Q: The target is 7,8-dihydroneopterin aldolase from Bacteroidota.

Target sequence: MVTIKLKQLRFFAHHGLYEEERKVSNEFIVDLEVAFESSIAVIKKMNETINYIKLYELVKADMLQTTDLIETLAMKISNNIHESYPRVKKVSILITKKYPPVINFSGNVAVSYVKEY

Starting minibinder: MSRLERLVDRMLEILRRAIRRAGPDEARVAREARALIRELMREDISPEKRRRKAGYAVNKVYHIARNNGFHAEAREVLRLYREAFE

In silico complex, binder last:
């Protein structure tokens, strides 16, 4: 099984339930892993793998659509990847919201979602 | 100058400095935060709504300040928030 990893993808978006989150962007970090089976011993051609540029574009499209819950966003991204690449057997996604709106809170909050297809 | 006015003025100054150094994404965040901060002086919002908006704005300004090396300014903004809303 081959796993393609997109690490530390950075987005500025308005995901969340609060009015203020819809007015002032938050920074989000996405870590994505996509796994598929190779039927050939050595991958040598692009059509034998999944183009990571296309994976990035799928993530970006969903990250630009304001969503109430990070959980929903993670699930939508996973399903859209599988719809575009039915050979995908597993998606693992971590979405980190930097500096959630809690005064004096210097940490981050994240949702991890794993889906097997 | 009221406690809220001091907080507002200081946050706006920090964002002005940060915008001059920012890339497009950070500059957009700073401009969005600036608009929210200007709403804090409206008399027609409830005290609870003002506190929530101020907390959100302070959180944004605090991290923008720290990311730009304005560490004393970041601490000052937290102090001014506590003075205005505690």
């Amino acid at each position: 099984m081959v796993t393609i990893k997109l690490k530390q993808l950075r987005f500025f978006a308005h995901h969340g339930l609060y009015e203020e989150e819809r007015k002032v962007s938050n920074e989000f970090i996405v870590d994505l892993e996509v796994a598929f089976e190779s039927s050939i011993a050595v991958i040598k051609k692009m059509n034998e793998t999944i183009n990571y540029i296309k994976l990035y574009e799928l993530v970006k499209a969903d990250m630009l659509q304001t969503t109430d819950l990070i959980e929903t966003l993670a699930m939508k991204i996973s399903n859209n990847i599988h719809e575009s690449y039915p050979r995908v057997k597993k998606v693992s996604i971590l979405i980190t919201k930097k500096y959630p709106p809690v005064i004096n809170f210097s940490g981050n909050v994240a949702v991890s979602y794993v889906k097997e297809y | 100058m009221s406690r809220l006015e001091r907080l507002v003025d200081r946050m706006l100054e920090i964002l002005r400095r940060a915008i001059r150094r920012a890339g497009p994404d950070e500059a957009r965040v700073a401009r969005e935060a600036r608009a929210l901060i200007r709403e804090l002086m409206r008399e027609d919002i409830s005290p609870e709504k003002r506190r929530r908006k101020a907390g959100y704005a302070v959180n944004k300004v605090y991290h923008i300040a720290r990311n730009n090396g304005f560490h004393a300014e970041a601490r000052e903004v937290l102090r001014l928030y506590r003075e205005a809303f505690e």

A: All structures and binding effects described here are computed predictions, not laboratory measurements.

Q: What do the binder swaps A30M, A33L and K53R do together?

A: The mutant ranks better and becomes the running best. L33 rests against target V24, which alanine only grazed. M30 has no steady contact, R53 keeps lysine's salt bridges to target E19 and E20, and binder K60 loses its hydrogen bond to target S25. Fuller packing may explain the gain, but no swap is isolated.

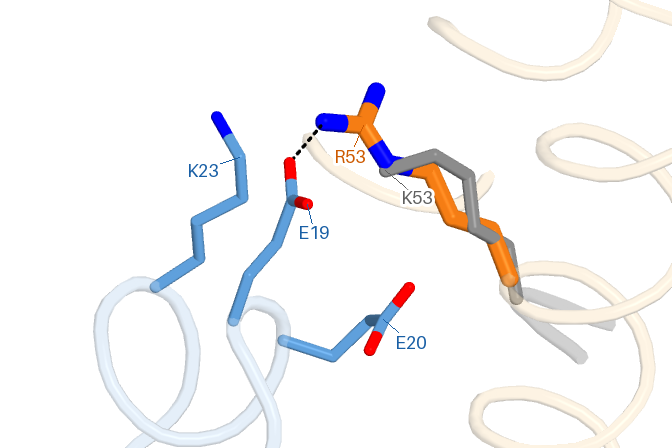
K53R beside target E19, E20 and K23, with the old side chain gray, the new one orange and target residues blue. These views use one predicted model apiece and draw its polar contacts as dashes; the discussion ignores those that don't recur across predictions.

Q: How does E26Y fare?

A: It ranks about the same and is not kept. A salt bridge to target R10 gives way to contact with target F12 and a hydrogen bond to target E27, apparently an even trade.

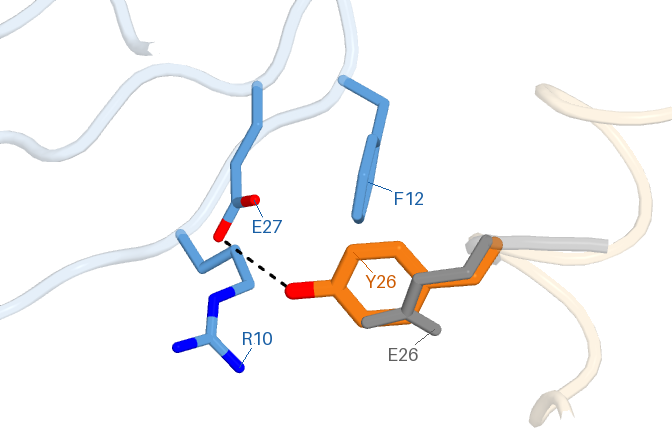
E26Y with target R10, F12 and E27.

Q: What about D25R, R52S and H63F?

A: Predicted affinity decreases sharply, so the running best stands. S52 replaces salt bridges to target E19 and E20 with a hydrogen bond to E20. F63 still touches target Y99 but loses histidine's hydrogen bond to the target F105 backbone, while R25 stays against target F12. The lost polar contacts are plausible causes.

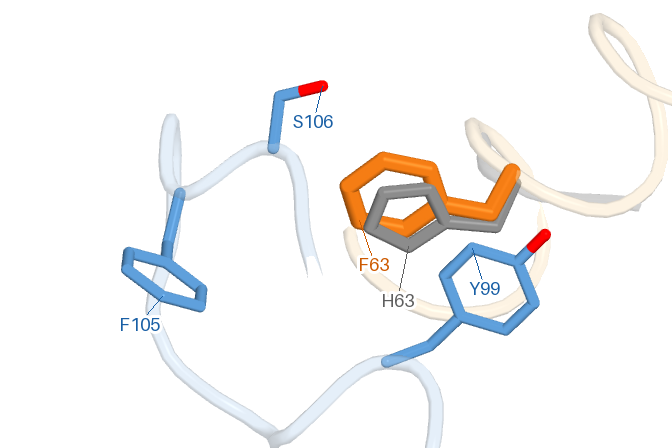
H63F with target Y99, F105 and S106.

Q: And K60R?

A: It is predicted to improve binding and is carried forward. Lysine hydrogen-bonded to target N26, whereas arginine bonds to the backbone of target S25 and lies against target Y99. Its long, flat-ended side chain seems suited to spanning these two loops.

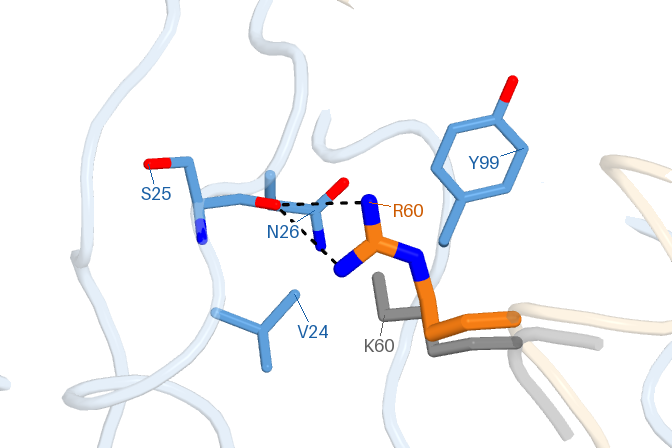
K60R with target V24, S25, N26 and Y99.

Q: Does G55M change anything?

A: The ranking hardly moves, and glycine stays. Methionine reaches target P101 and I103, where glycine only brushed I103, but the added contact brings no evident benefit.

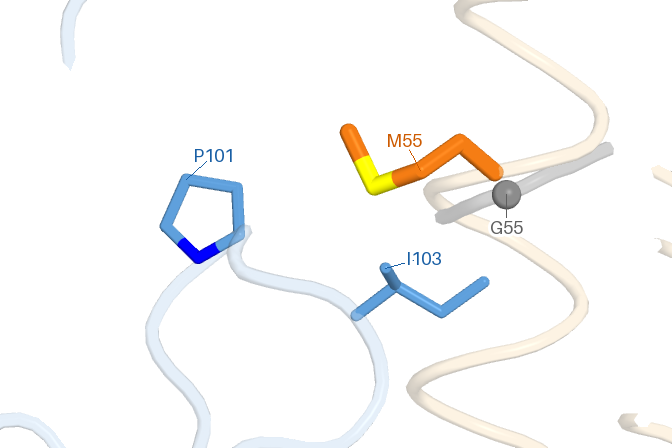
G55M with target P101 and I103.

Q: What happens with Y56N?

A: This mutant is far inferior by the score and is dropped. Tyrosine, on binder helix 3, lies across target E20, E21, V24 and P101. The smaller, polar asparagine loses E21 and V24, suggesting that this spot needs a broad side chain.

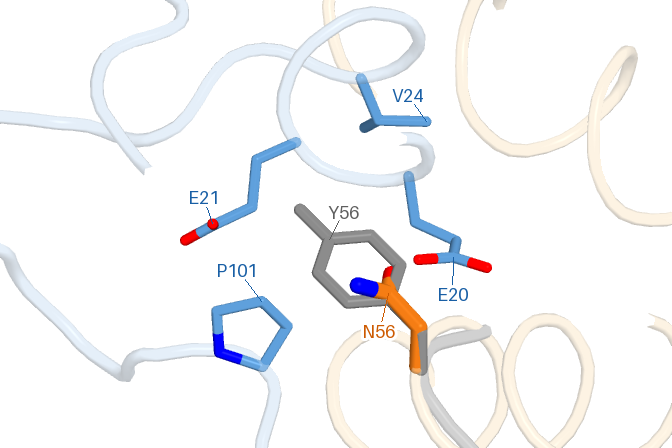
Y56N with target E20, E21, V24 and P101.

Q: And Y81F, on helix 4?

A: It is predicted to be harmless, but is not adopted. Either ring touches target I103, so the hydroxyl appears to matter little.

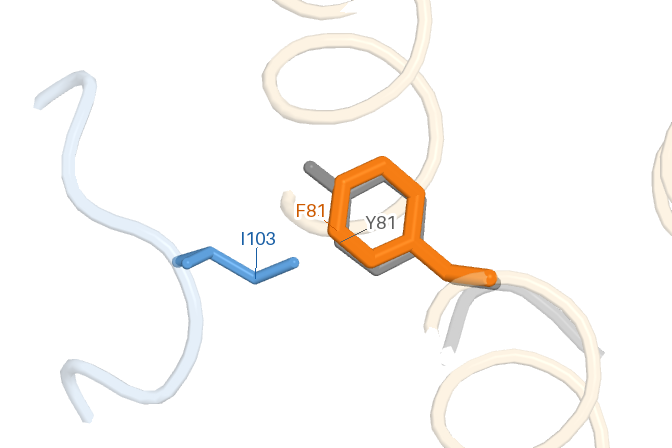
Y81F with target I103.

Q: How does Y56F compare with the running best?

A: It ranks better and takes its place. Phenylalanine covers target E20, E21, V24 and P101 just as tyrosine did, so those contacts don't explain the gain. Perhaps the ring fills the site without the cost of partly burying a hydroxyl.

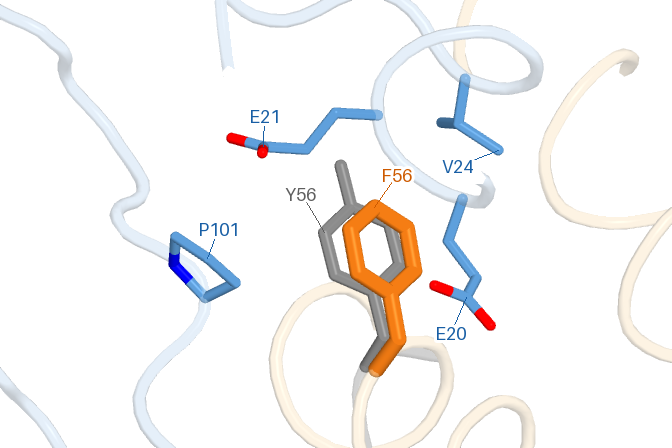
Y56F with target E20, E21, V24 and P101.

Q: What comes of D25H, L33Q and R60K?

A: They are predicted to impair binding greatly and are discarded. H25 still meets target F12, and Q33 puts a polar group against nonpolar target V24. K60 hydrogen-bonds to target S25 and N26 but lacks arginine's contact with target Y99. Reversing the helpful K60R probably contributes, though its share is unknown.

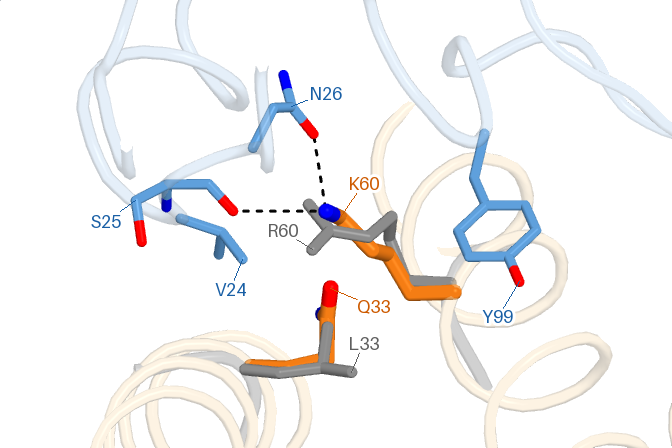
R60K and L33Q with target V24, S25, N26 and Y99.

Q: What about R60Q alone?

A: Predicted affinity decreases, so arginine stays. Glutamine hydrogen-bonds to the backbone of target Y99, but gives up both the packing against that residue and the bond to target S25.

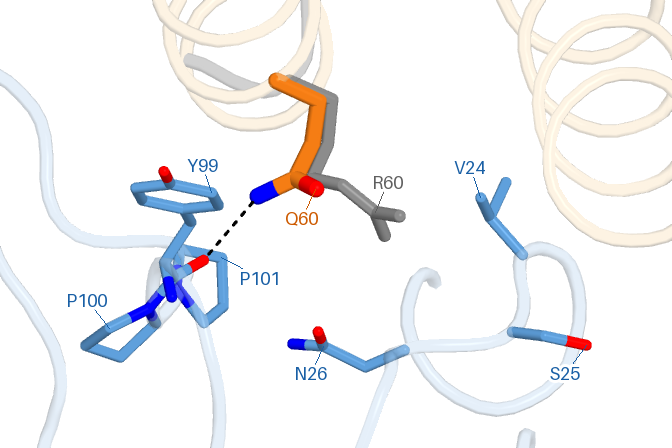
R60Q with target S25, Y99 and their neighbours.

Q: How do M11S, E43P and L78I fare?

A: The mutant is level with the running best, which is unchanged. Binder positions 11 and 43 have no steady target contact before or after. I78 only skims target I103, where leucine sat snugly, at no apparent overall cost.

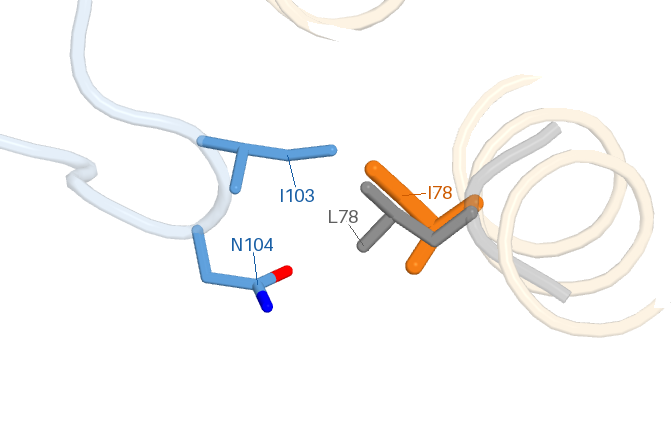
L78I with target I103 and N104.

Q: And R60H?

A: It ranks far worse and is set aside. Histidine keeps the contact with target Y99 but loses the bond to the target S25 backbone, probably because it is too short to serve both.

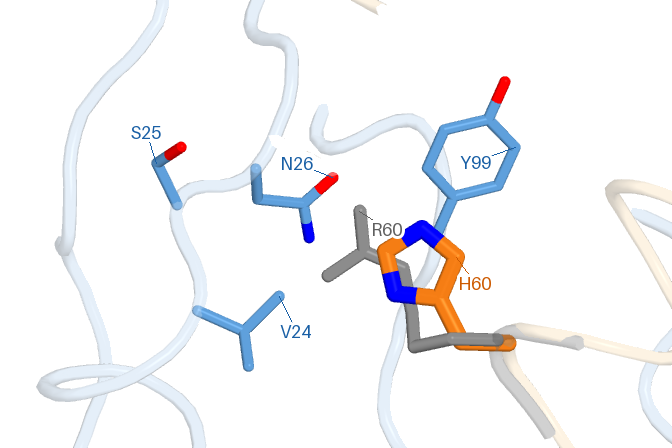
R60H with target V24, S25, N26 and Y99.

Q: What do V58A, F70W and L78I do?

A: Together they are predicted to be harmless, though none is kept. A58 largely withdraws from target I103, I78 now sits against target I103 and N104, and binder loop position 70 still makes no steady contact. Small gains and losses may cancel.

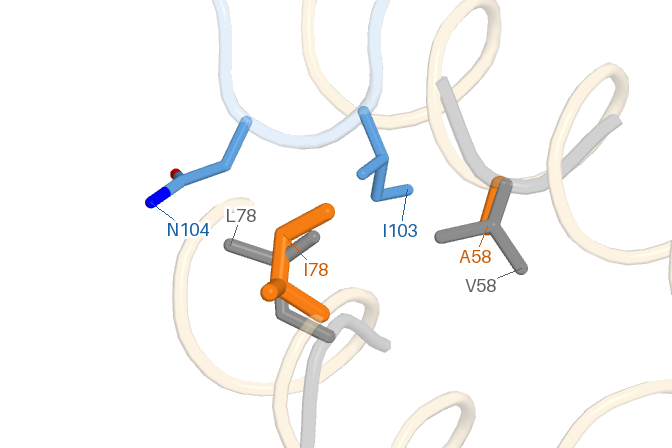
L78I and V58A with target I103 and N104.

Q: What about E26K, E32I and Y62E?

A: Predicted affinity decreases steeply, and the running best holds. K26 turns a salt bridge with target R10 into a meeting of like charges. I32 still touches target V24 but loses glutamate's hydrogen bonds to target S25, and E62 merely grazes target N104. Either of the first two swaps could account for the drop.

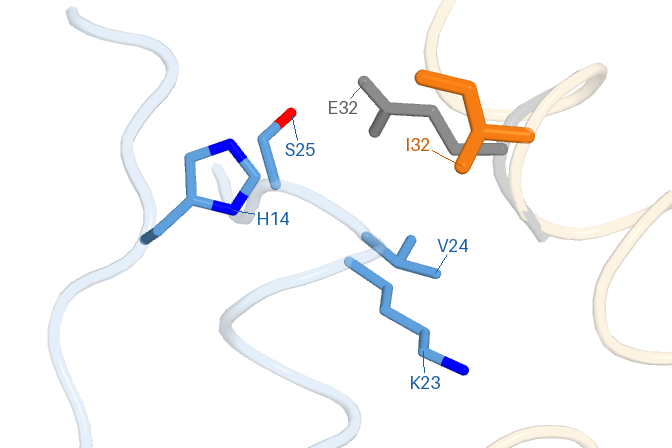
E32I with target H14, K23, V24 and S25.

Q: And L78I by itself?

A: It ranks about the same, and leucine stays. Here isoleucine has no steady target contact, so leucine's contact with target I103 looks dispensable.

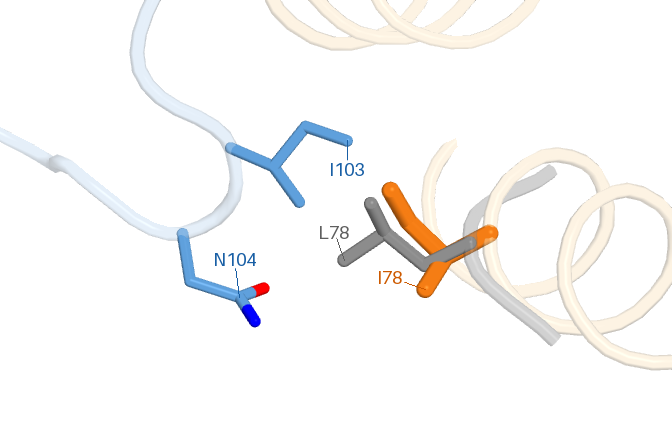
L78I with target I103 and N104.

Q: What does E32Y do?

A: It is predicted to be very harmful and is rejected. Glutamate, on binder helix 2, hydrogen-bonds to the side chain and backbone of target S25. Tyrosine loses those bonds and scarcely reaches target V24, while binder E39 loses its salt bridge to target K23. The glutamate may anchor this stretch of helix.

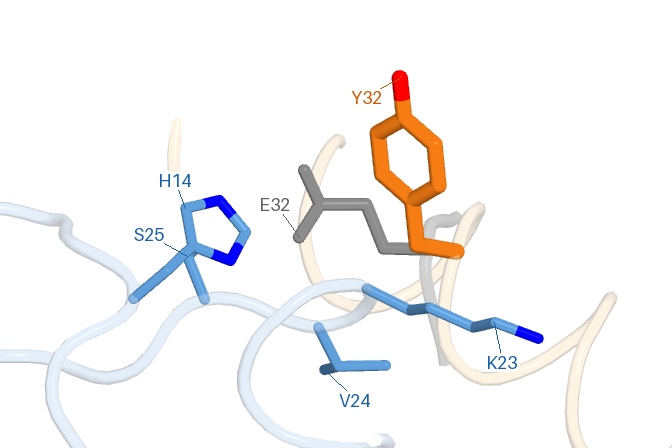
E32Y with target H14, K23, V24 and S25.

Q: How about V29L?

A: The mutant is inferior by the score, so valine remains. Leucine keeps the contact with target F12 and adds target V24 and S25, while binder V58 parts from target I103. The contacts give no clear explanation, though extra bulk might shift the fit.

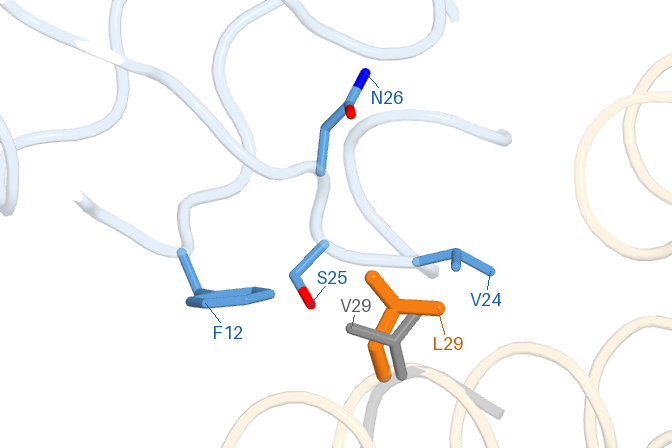
V29L with target F12, V24, S25 and N26.

Q: And E32I, K49E and R53F?

A: They rank far worse and are not kept. I32 again loses the bonds to target S25. F53 still touches target E20 but forfeits the salt bridge to target E19, and binder position 49 loses its faint contact with E19. Less positive charge near these acids may compound the loss at position 32, but the effects can't be separated.

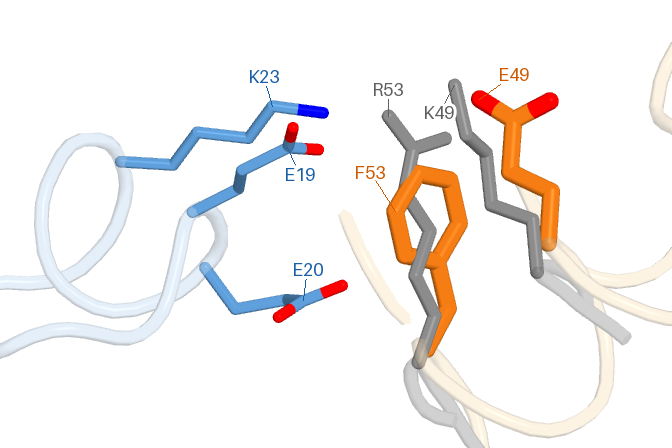
R53F and K49E with target E19, E20 and K23.

Q: Which design is best overall?

A: The one carrying A30M, A33L, K53R, Y56F and K60R. It ranks far better than the start, and its interface is predicted with confidence.

Final sequence: MSRLERLVDRMLEILRRAIRRAGPDEARVMRELRALIRELMREDISPEKRRRRAGFAVNRVYHIARNNGFHAEAREVLRLYREAFE

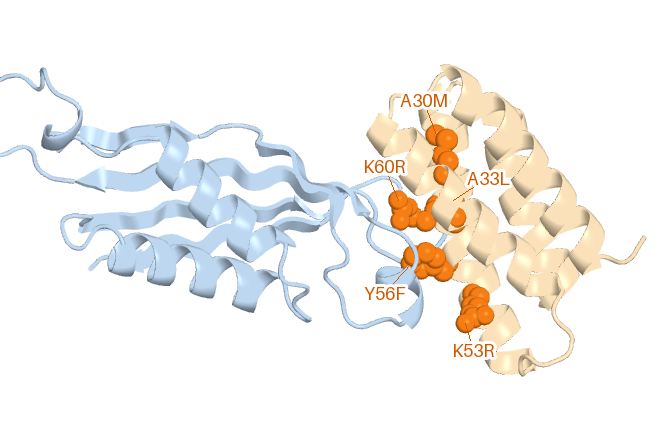
The final complex, with the target pale blue, the binder pale orange and side chains that differ from the start as orange spheres.

Q: So what does this target want from a binder?

A: The predictions favor an interface carried by binder helices 2 and 3. Position 56 suits an aromatic ring, preferably phenylalanine, across target E20, E21, V24 and P101. Position 32 suits glutamate, hydrogen-bonded to target S25. Position 60 suits arginine, the only residue tried there that both bonds to target S25 and lies against target Y99.

With less certainty, since the swaps came in groups, they favor binder L33 against target V24, binder R52 and R53 facing target E19 and E20, and binder H63 bonding to the target F105 backbone.

They argue against a small polar residue at binder position 56, shorter side chains at 60, tyrosine or isoleucine at 32, leucine in place of valine at 29, and possibly positive charge beside target R10. The swaps tried around target I103, at binder positions 55, 58, 78 and 81, make little difference, even when they add contact.